# Variants of an antibody Fv against excinuclease ABC subunit C

The target is excinuclease ABC subunit C from Sphingomonadales, possibly one domain of it.

Target sequence: MRGGWTYIMTNKPRGVLYVGVTSSLHARVDQHRRGVGSDFCRQYNLRRLVLVERHDHITEAIAREKAIKAWKREWKIRLIEEANPEWRDLFDLTV

Starting antibody Fv, HC then LC, each numbered sequentially from its first residue: VH: EVQLQQSGAELVRPGALVKLSCKASGFSIFNHPMHWVKQRPEQGLEWIGWIKPVIGVTIYDPRFRGKASITADTSSNTAYLQLSSLTSEDAAVYYCATPIYPGERIFWYWGQGTTLTVSA VL: DIQMTQSPSSLFASLGGKVTITCKASQDISKYLAWFQHKPGKGPRLLIHYASELAPGIPSRFSGSGSGRDYSFSISNLEPEDIATYYCLQTRGPSTFGGGTKLEIK

Computed backbone of the complex, before any changes:
């Protein structure tokens, strides 16, 4: 049984936001941080992981990712700031 | 549907330790902060702390450090509040609560409360 | 930590009337403030989120406003079921409640 992760990358607090989904959170976020993940993350230098959600099934993670992508920017920021008010980089917690 | 089911009322002696539980259904506690709140009639609602298991963070109000310990067991989808060195000041109703964003609207779900009585 | 000063601590009002409750934060909380209704024997009920946004299912006679450190909450057209204690809760930092406001209706 494989779970999935819905996550948000940014360059700075209240900066450019990238919503992603993956079956392998640490590896995929590491790719983004090294500039070899998505073109969007590379273009905007999105290296900070600021929100993570784990789902028991990858299909649930995909559905959540699609939903959050459609939200207004201010709602994505509220989700982040209520869970991670200091916009801490969560990458070191993924190991 | 989202539900928070708390453990039953407790009657304990001063100096003892108690562990209260809050079982979630309809969502995973791994992804959401689980808050604990103390309610006494004369003091209103007091926030104790929260836990967010996905990032391994637990935060307490300073008034409850050394008194309260919040933990979670994601396999049973249950959060716990442990209170130590009980005194009459700890007698209260204790609530668990969680904010959830299933869409663009927020919901706050609350457990039914657990009454803790501390007898002499 | 962020302290919330809620005023008044109690109110008496008439059916059909209007009341206003305030919360002042010790520092800017950027509208991360919720209002809850609490009745004996029940869990709190969310009324207002993000200072001014009605929670699902809450009638429009409830309203909230404010920014920075200063926030207000009002109930118009008071009904008997509005007898309760009302609390603000800030969620900008480690959460804190205001002291509560007991509402009585004559």
């Amino acid at each position: 049984m494989r779970g999935g992760w819905t996550y948000i990358m940014t360059n700075k607090p209240r900066g450019v936001l990238y919503v992603g989904v993956t079956s392998s959170l640490h590896a995929r976020v590491d790719q983004h941080r090294r500039g070899v993940g998505s073109d969007f993350c590379r273009q905007y230098n999105l290296r900070r992981l600021v929100l993570v959600e784990r789902h028991d099934h990858i299909t649930e993670a995909i559905a959540r990712e699609k939903a959050i992508k459609a939200w207004k920017r201010e709602w994505k920021i509220r989700l982040i700031e209520e869970a991670n008010p200091e916009w801490r980089d969560l990458f070191d917690l993924t190991v | 549907e989202v539900q928070l089911q708390q453990s039953g009322a407790e009657l304990v002696r001063p100096g003892a330790l108690v562990k209260l539980s809050c079982k979630a259904s309809g969502f995973s506690i791994f992804n959401h902060p689980m808050h604990w709140v103390k309610q006494r009639p004369e003091q209103g609602l007091e926030w104790i702390g929260w836990i967010k298991p996905v990032i391994g963070v637990t935060i307490y109000d300073p008034r409850f450090r050394g008194k309260a310990s919040i933990t979670a067991d994601t396999s049973s989808n249950t959060a716990y509040l442990q209170l130590s060195s009980l005194t009459s000041e700890d007698a209260a109703v204790y609530y668990c609560a969680t904010p959830i964003y299933p869409g663009e609207r927020i919901f706050w779900y609350w457990g039914q409360g657990t009454t803790l009585t501390v007898s002499a | 930590d962020i302290q919330m000063t809620q005023s008044p601590s109690s109110l008496f009002a008439s059916l059909g009337g209007k009341v206003t409750i305030t919360c002042k934060a010790s520092q800017d909380i950027s509208k991360y403030l919720a209002w809850f209704q609490h009745k004996p024997g029940k869990g709190p009920r969310l009324l207002i989120h993000y200072a001014s946004e009605l929670a699902p299912g809450i009638p429009s006679r409830f309203s909230g406003s404010g920014s920075g450190r200063d926030y207000s909450f009002s109930i118009s057209n008071l009904e008997p079921e509005d007898i309760a204690t009302y609390y603000c809760l800030q969620t900008r930092g480690p959460s804190t409640f205001g002291g509560g406001t007991k509402l009585e209706i004559k």

Structures and binding effects in this document are computational inferences, not laboratory observations.

## LC: Y to D at position 32

What happens to predicted binding with Y to D at position 32 of the LC is that it goes down, by a large margin. The starting design remains the running best. Y32, in CDR-L1, packs against target R78, E81 and E82 and hydrogen-bonds to E81. The model finds no reliable placement for D32, so those contacts cannot be counted on. A likely reason is charge: aspartate brings a negative group to a spot beside two target glutamates.

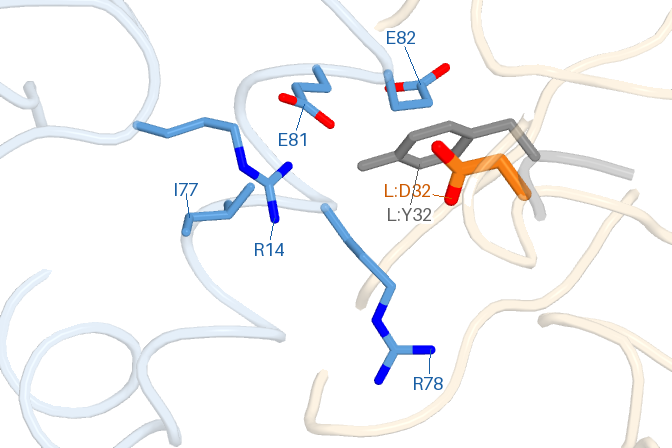
Close-up of Y to D at LC position 32, with the old side chain in gray, the new one in orange and target residues R14, I77, R78, E81 and E82 in blue. These views use one predicted model apiece and draw its polar contacts as dashes; the discussion ignores those that don't recur across predictions.

## HC: P to Y at position 102

Predicted affinity class for P to Y at position 102 of the HC: improved. The variant becomes the running best. This CDR-H3 residue sits at the margin of the interface. P102 only grazes target R64, and Y102 makes similarly slight contact with R64 and W71. Elsewhere, the side chain of HC K52 gains a hydrogen bond to the backbone of target E82. These changes are small, and they do not clearly account for the gain.

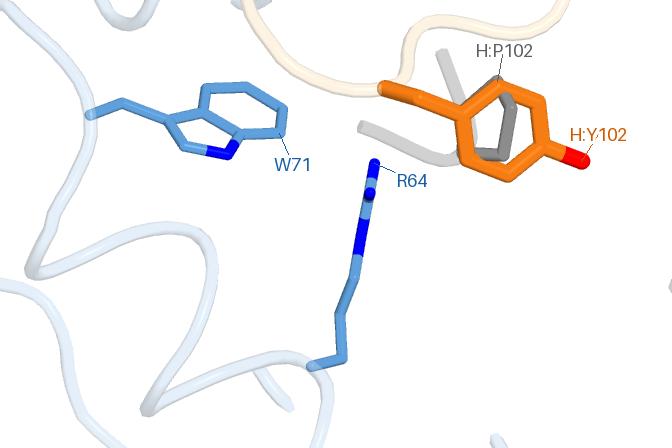
Close-up of P to Y at HC position 102, with target residues R64 and W71.

## LC: E to D at position 53

Benchmarked against the running best, the variant with E to D at position 53 of the LC is predicted to rank about equally for binding. It is not carried forward. E53, in CDR-L2, forms a salt bridge with target R78, and D53 forms one too. The hydrogen bond from HC K52 to the backbone of E82 is absent from this model. The swap shortens the side chain but keeps its negative charge, which is probably what matters opposite an arginine.

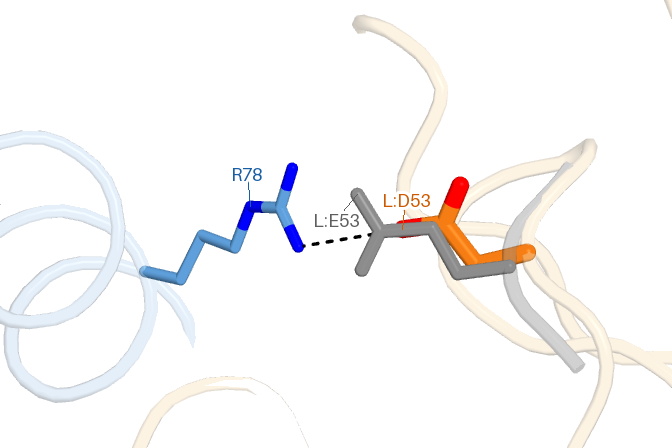
Close-up of E to D at LC position 53, with target residue R78.

## HC: P to L at position 33

Binding-wise, the variant with P to L at position 33 of the HC is predicted to be much improved, and it becomes the running best. P33, in CDR-H1, has no lasting contact with the target, whereas L33 packs against E82. Nearby, HC W50 now packs on A83 and HC V54 on E53. There are losses as well: N31 no longer packs on R54, K52 loses its hydrogen bond to the backbone of E82, and the backbone of Y101 loses its hydrogen bond to R64. The larger nonpolar side chain probably helps by filling space that proline leaves unused.

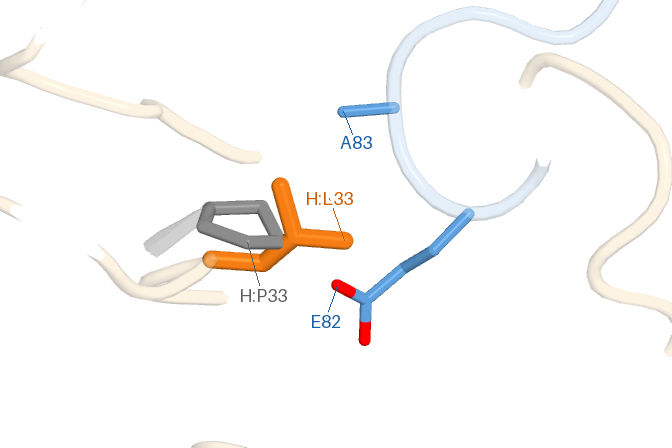
Close-up of P to L at HC position 33, with target residues E82 and A83.

## LC: Y to K at position 32

Once Y to K at position 32 is in the LC sequence, affinity is expected to be lower. The running best stands. There, Y32 packs on target R78 and E81 and hydrogen-bonds to E81. K32 forms a salt bridge with E81 but gives up the packing on both residues. The new charge pair suits the glutamate, yet it apparently does not make up for the lost aromatic ring.

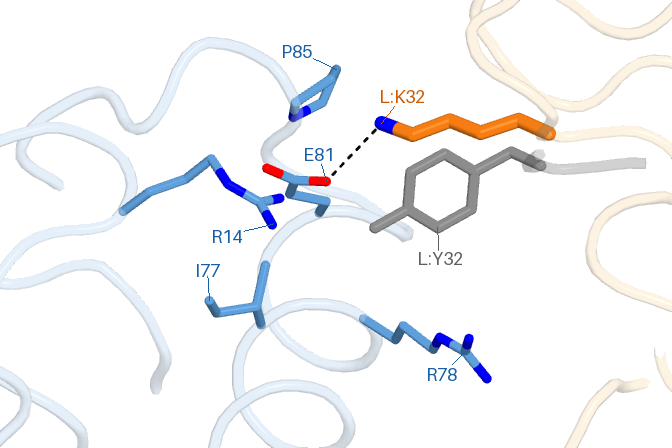
Close-up of Y to K at LC position 32, with target residues R14, I77, R78, E81 and P85.

## LC: Y to Q at position 50

What happens to predicted binding with Y to Q at position 50 of the LC is that it goes down sharply, so the running best is kept. Y50, in CDR-L2, packs on target R78. Q50 still packs there, and HC Y101 adds packing on the same arginine. The contact list alone therefore does not explain the size of the drop. One possible reason is that an aromatic ring suits the positively charged arginine better than glutamine's amide does.

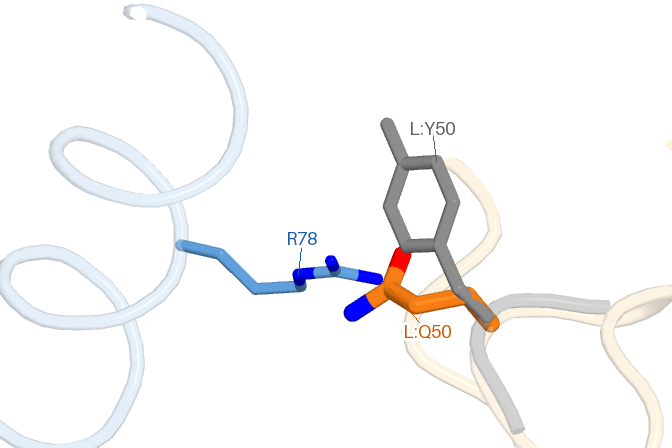
Close-up of Y to Q at LC position 50, with target residue R78.

## HC: Y to E at position 102

Predicted affinity class for Y to E at position 102 of the HC: improved. This variant is the new running best. Y102 has only a slight contact with target W71, and E102 has much the same. Elsewhere, HC V54 stops packing on E53. With so little change in contact, the explanation stays open. A negative charge may suit this edge of the interface, since the basic residue R64 lies near position 102 in the earlier models.

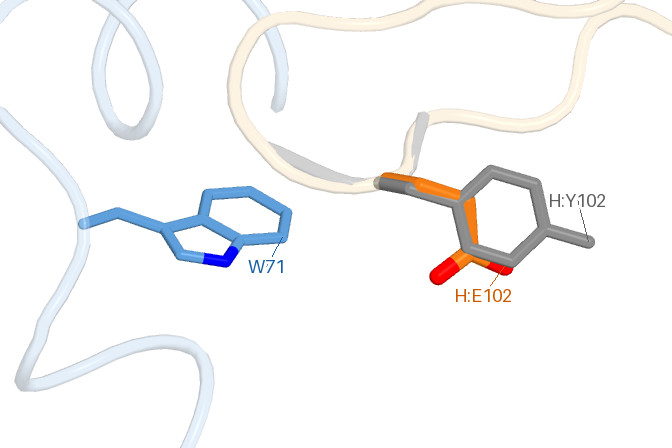
Close-up of Y to E at HC position 102, with target residue W71.

## HC: P to K at position 99

Benchmarked against the running best, the variant with P to K at position 99 of the HC is predicted to rank lower for binding, and it is set aside. P99, in CDR-H3, has only a fleeting contact with target E82. K99 packs on E82 and forms a salt bridge with it, while HC Y101 gains a hydrogen bond to the same residue. On contacts alone this looks favorable, so they do not explain the result.

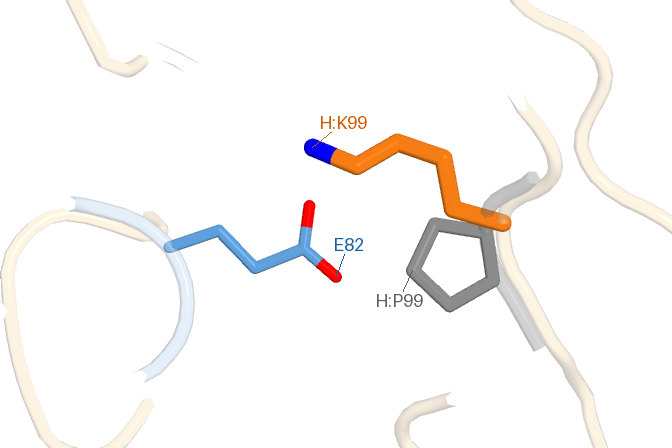
Close-up of P to K at HC position 99, with target residue E82.

## HC: E to R at position 102

Binding-wise, the variant with E to R at position 102 of the HC is predicted to be badly impaired. The running best keeps E102. That glutamate touches target W71 only lightly, and R102 has no lasting contact at all. HC V54 regains its packing on E53, which evidently does not compensate. The swap reverses the charge, and a positive group is probably unwelcome in a region that includes target R64.

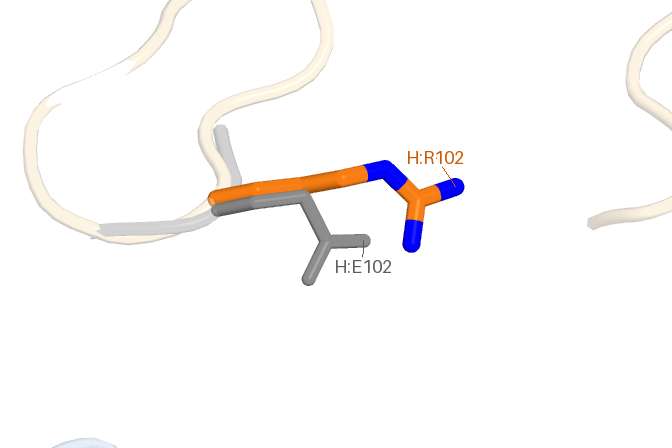
Close-up of E to R at HC position 102, where no target residue is close enough to be drawn.

## LC: Y to F at position 32

Once Y to F at position 32 is in the LC sequence, affinity is expected to be lower, and the running best is unchanged. Y32 packs on target R78 and E81 and hydrogen-bonds to E81. F32 keeps the packing on E81 but loses both the hydrogen bond and the contact with R78. Since the two side chains differ only by a hydroxyl group, that polar group is probably worth having beside the glutamate.

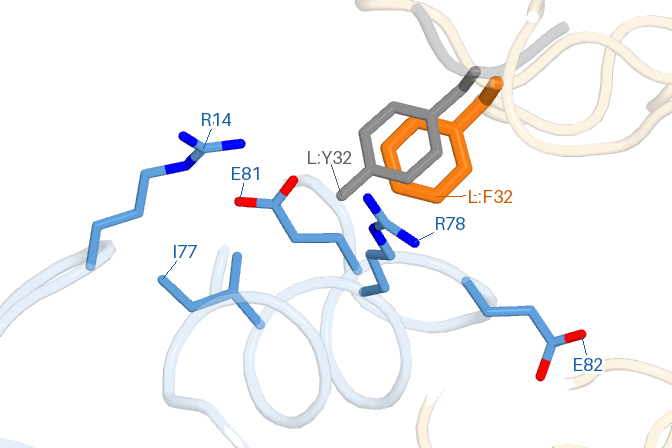
Close-up of Y to F at LC position 32, with target residues R14, I77, R78, E81 and E82.

## HC: W to F at position 50

What happens to predicted binding with W to F at position 50 of the HC is that it goes down by a wide margin. The running best retains W50. This CDR-H2 tryptophan packs on target A83, while F50 has no lasting contact with the target. Phenylalanine is also aromatic and nonpolar, so the likely difference is size: the smaller ring seems not to fill the space next to the alanine.

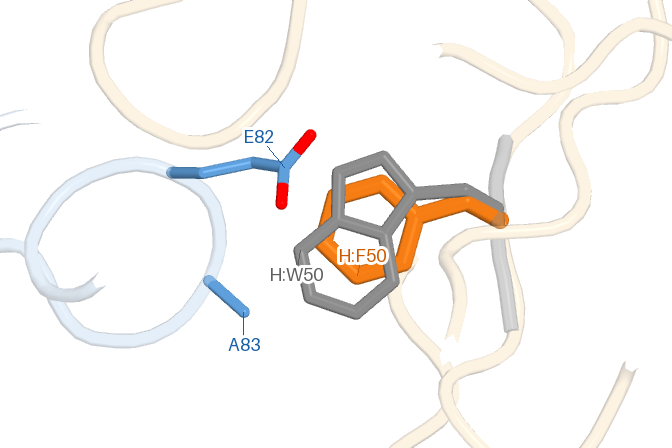
Close-up of W to F at HC position 50, with target residues E82 and A83.

## HC: E to W at position 104

Predicted affinity class for E to W at position 104 of the HC: compromised. The variant is not carried forward. E104, in CDR-H3, packs on target W75, and W104 does the same. Elsewhere, HC Y101 loses its packing on L79, which may be part of the cost. Tryptophan is also much bulkier than glutamate and carries no charge, but this one swap cannot separate those effects.

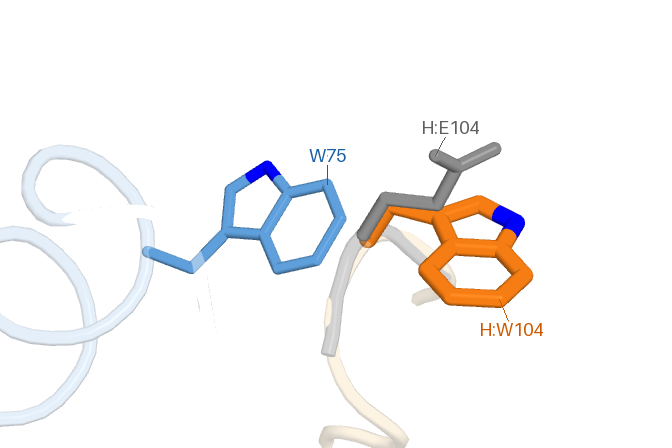
Close-up of E to W at HC position 104, with target residue W75.

## LC: R to H at position 92

Benchmarked against the running best, the variant with R to H at position 92 of the LC is predicted to rank lower for binding. The running best keeps R92. This CDR-L3 arginine forms a salt bridge with target E81, although it also lies near the like-charged R14. H92 makes only a slight contact with P85. Losing the charge pair with E81 probably costs more than moving away from R14 gains.

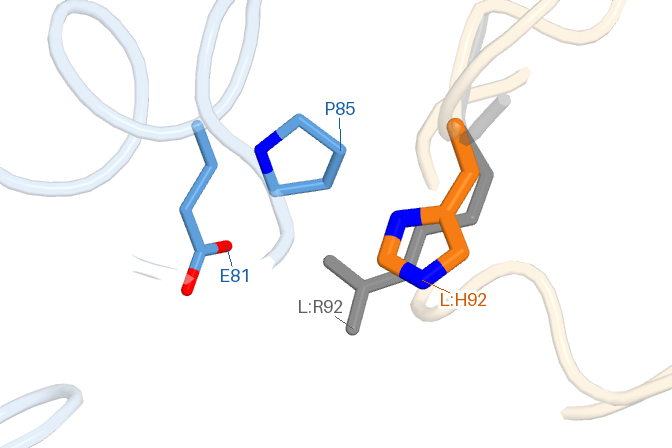
Close-up of R to H at LC position 92, with target residues E81 and P85.

## HC: N to R at position 31

Binding-wise, the variant with N to R at position 31 of the HC is predicted to be severely impaired, and the running best stands. N31, in CDR-H1, packs on target E53, and its side chain hydrogen-bonds to the backbone of R54. R31 has no placement the model can vouch for, so neither contact is assured. Asparagine is compact, polar and uncharged, and a charged replacement probably fits this spot poorly.

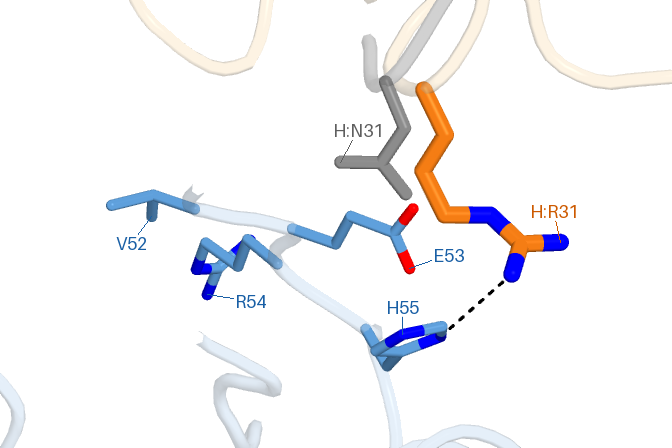
Close-up of N to R at HC position 31, with target residues V52, E53, R54 and H55.

## HC: N to D at position 31

Once N to D at position 31 is in the HC sequence, affinity is expected to be far lower. N31 stays in the running best. The same packing on E53 and hydrogen bond to the backbone of R54 are at stake, and D31 is not placed with confidence either. Aspartate is close to asparagine in size, so the added negative charge, near target E53, is the likelier problem.

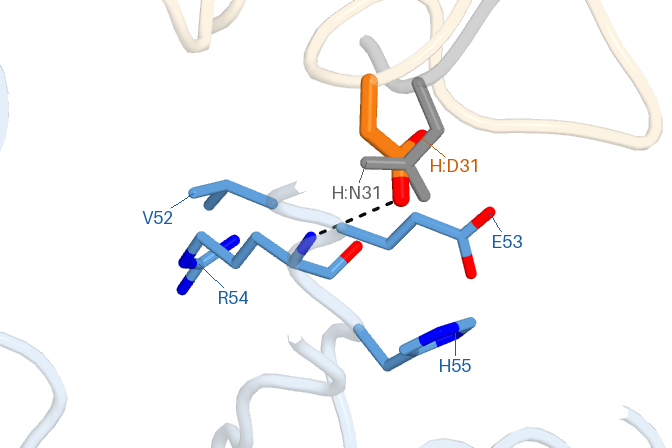
Close-up of N to D at HC position 31, with target residues V52, E53, R54 and H55.

## LC: R to D at position 92

What happens to predicted binding with R to D at position 92 of the LC is that it goes down, and the running best is retained. R92 forms a salt bridge with target E81. D92 has only glancing contact with E81, E82 and P85. The swap puts a negative charge near two glutamates, where repulsion probably replaces attraction.

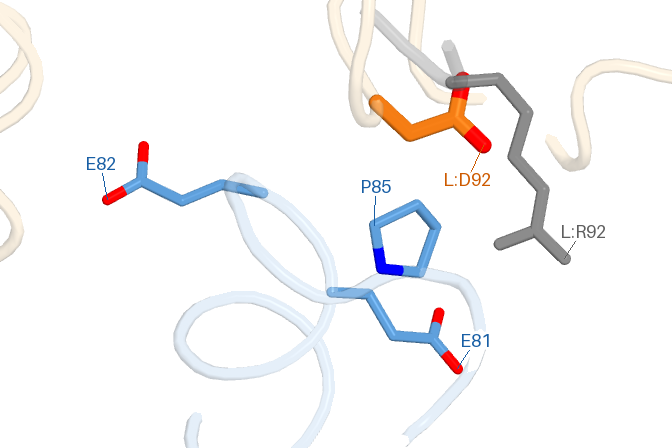
Close-up of R to D at LC position 92, with target residues E81, E82 and P85.

## HC: Y to M at position 101

Predicted affinity class for Y to M at position 101 of the HC: essentially unaltered. The variant does not replace the running best. Y101, in CDR-H3, packs on target L79 and E82. M101 packs on both and on R78 as well. Methionine is also large and largely nonpolar, which may be enough here without an aromatic ring.

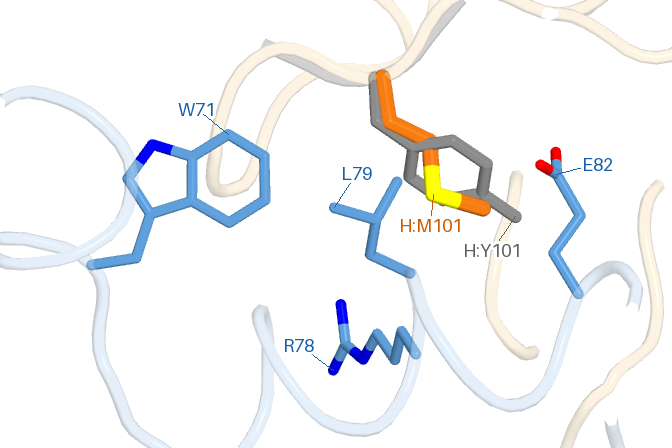
Close-up of Y to M at HC position 101, with target residues W71, R78, L79 and E82.

## The final design

The overall best is the variant carrying L33 and E102 in the HC, with the LC as it started. It is predicted to bind far better than the starting design, and its modelled interface is confident.

Final antibody Fv, HC then LC: VH: EVQLQQSGAELVRPGALVKLSCKASGFSIFNHLMHWVKQRPEQGLEWIGWIKPVIGVTIYDPRFRGKASITADTSSNTAYLQLSSLTSEDAAVYYCATPIYEGERIFWYWGQGTTLTVSA VL: DIQMTQSPSSLFASLGGKVTITCKASQDISKYLAWFQHKPGKGPRLLIHYASELAPGIPSRFSGSGSGRDYSFSISNLEPEDIATYYCLQTRGPSTFGGGTKLEIK

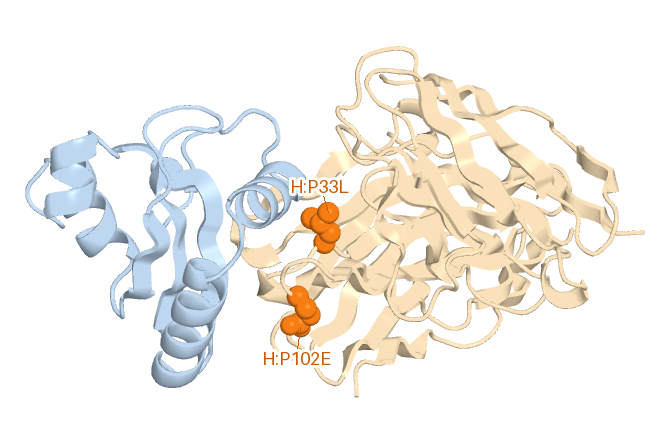
The whole final complex, with the target in pale blue, the binder in pale orange and the side chains that differ from the start as orange spheres.

## What this target wants from a binder

The predictions favor a binder that matches a strongly charged surface and fills the small nonpolar gaps within it. On the HC, position 33 favors leucine over proline, packed against target E82, and position 50 favors the full size of tryptophan against A83. Position 31 favors neutral asparagine beside E53 and R54, and both charged replacements tried there are predicted to be costly. Position 101 accepts tyrosine or methionine against L79 and E82.

On the LC, position 32 favors tyrosine, which offers both a ring and a hydroxyl group to R78 and E81. Phenylalanine, lysine and aspartate each fall short, aspartate most of all. Position 50 favors tyrosine over glutamine on R78. Position 53 needs an acid to pair with R78, and either length appears to serve. Position 92 favors arginine, paired with E81.

Some preferences are clearer than their causes. HC position 102 favors glutamate over tyrosine, tyrosine over proline, and strongly disfavors arginine, though it scarcely touches the target. HC position 104 favors glutamate over tryptophan, and position 99 favors proline over lysine despite lysine's extra contacts. The main things to avoid are negative charge at LC positions 32 and 92, near E81 and E82, any charge at HC position 31, and the assumption that a new salt bridge must improve binding.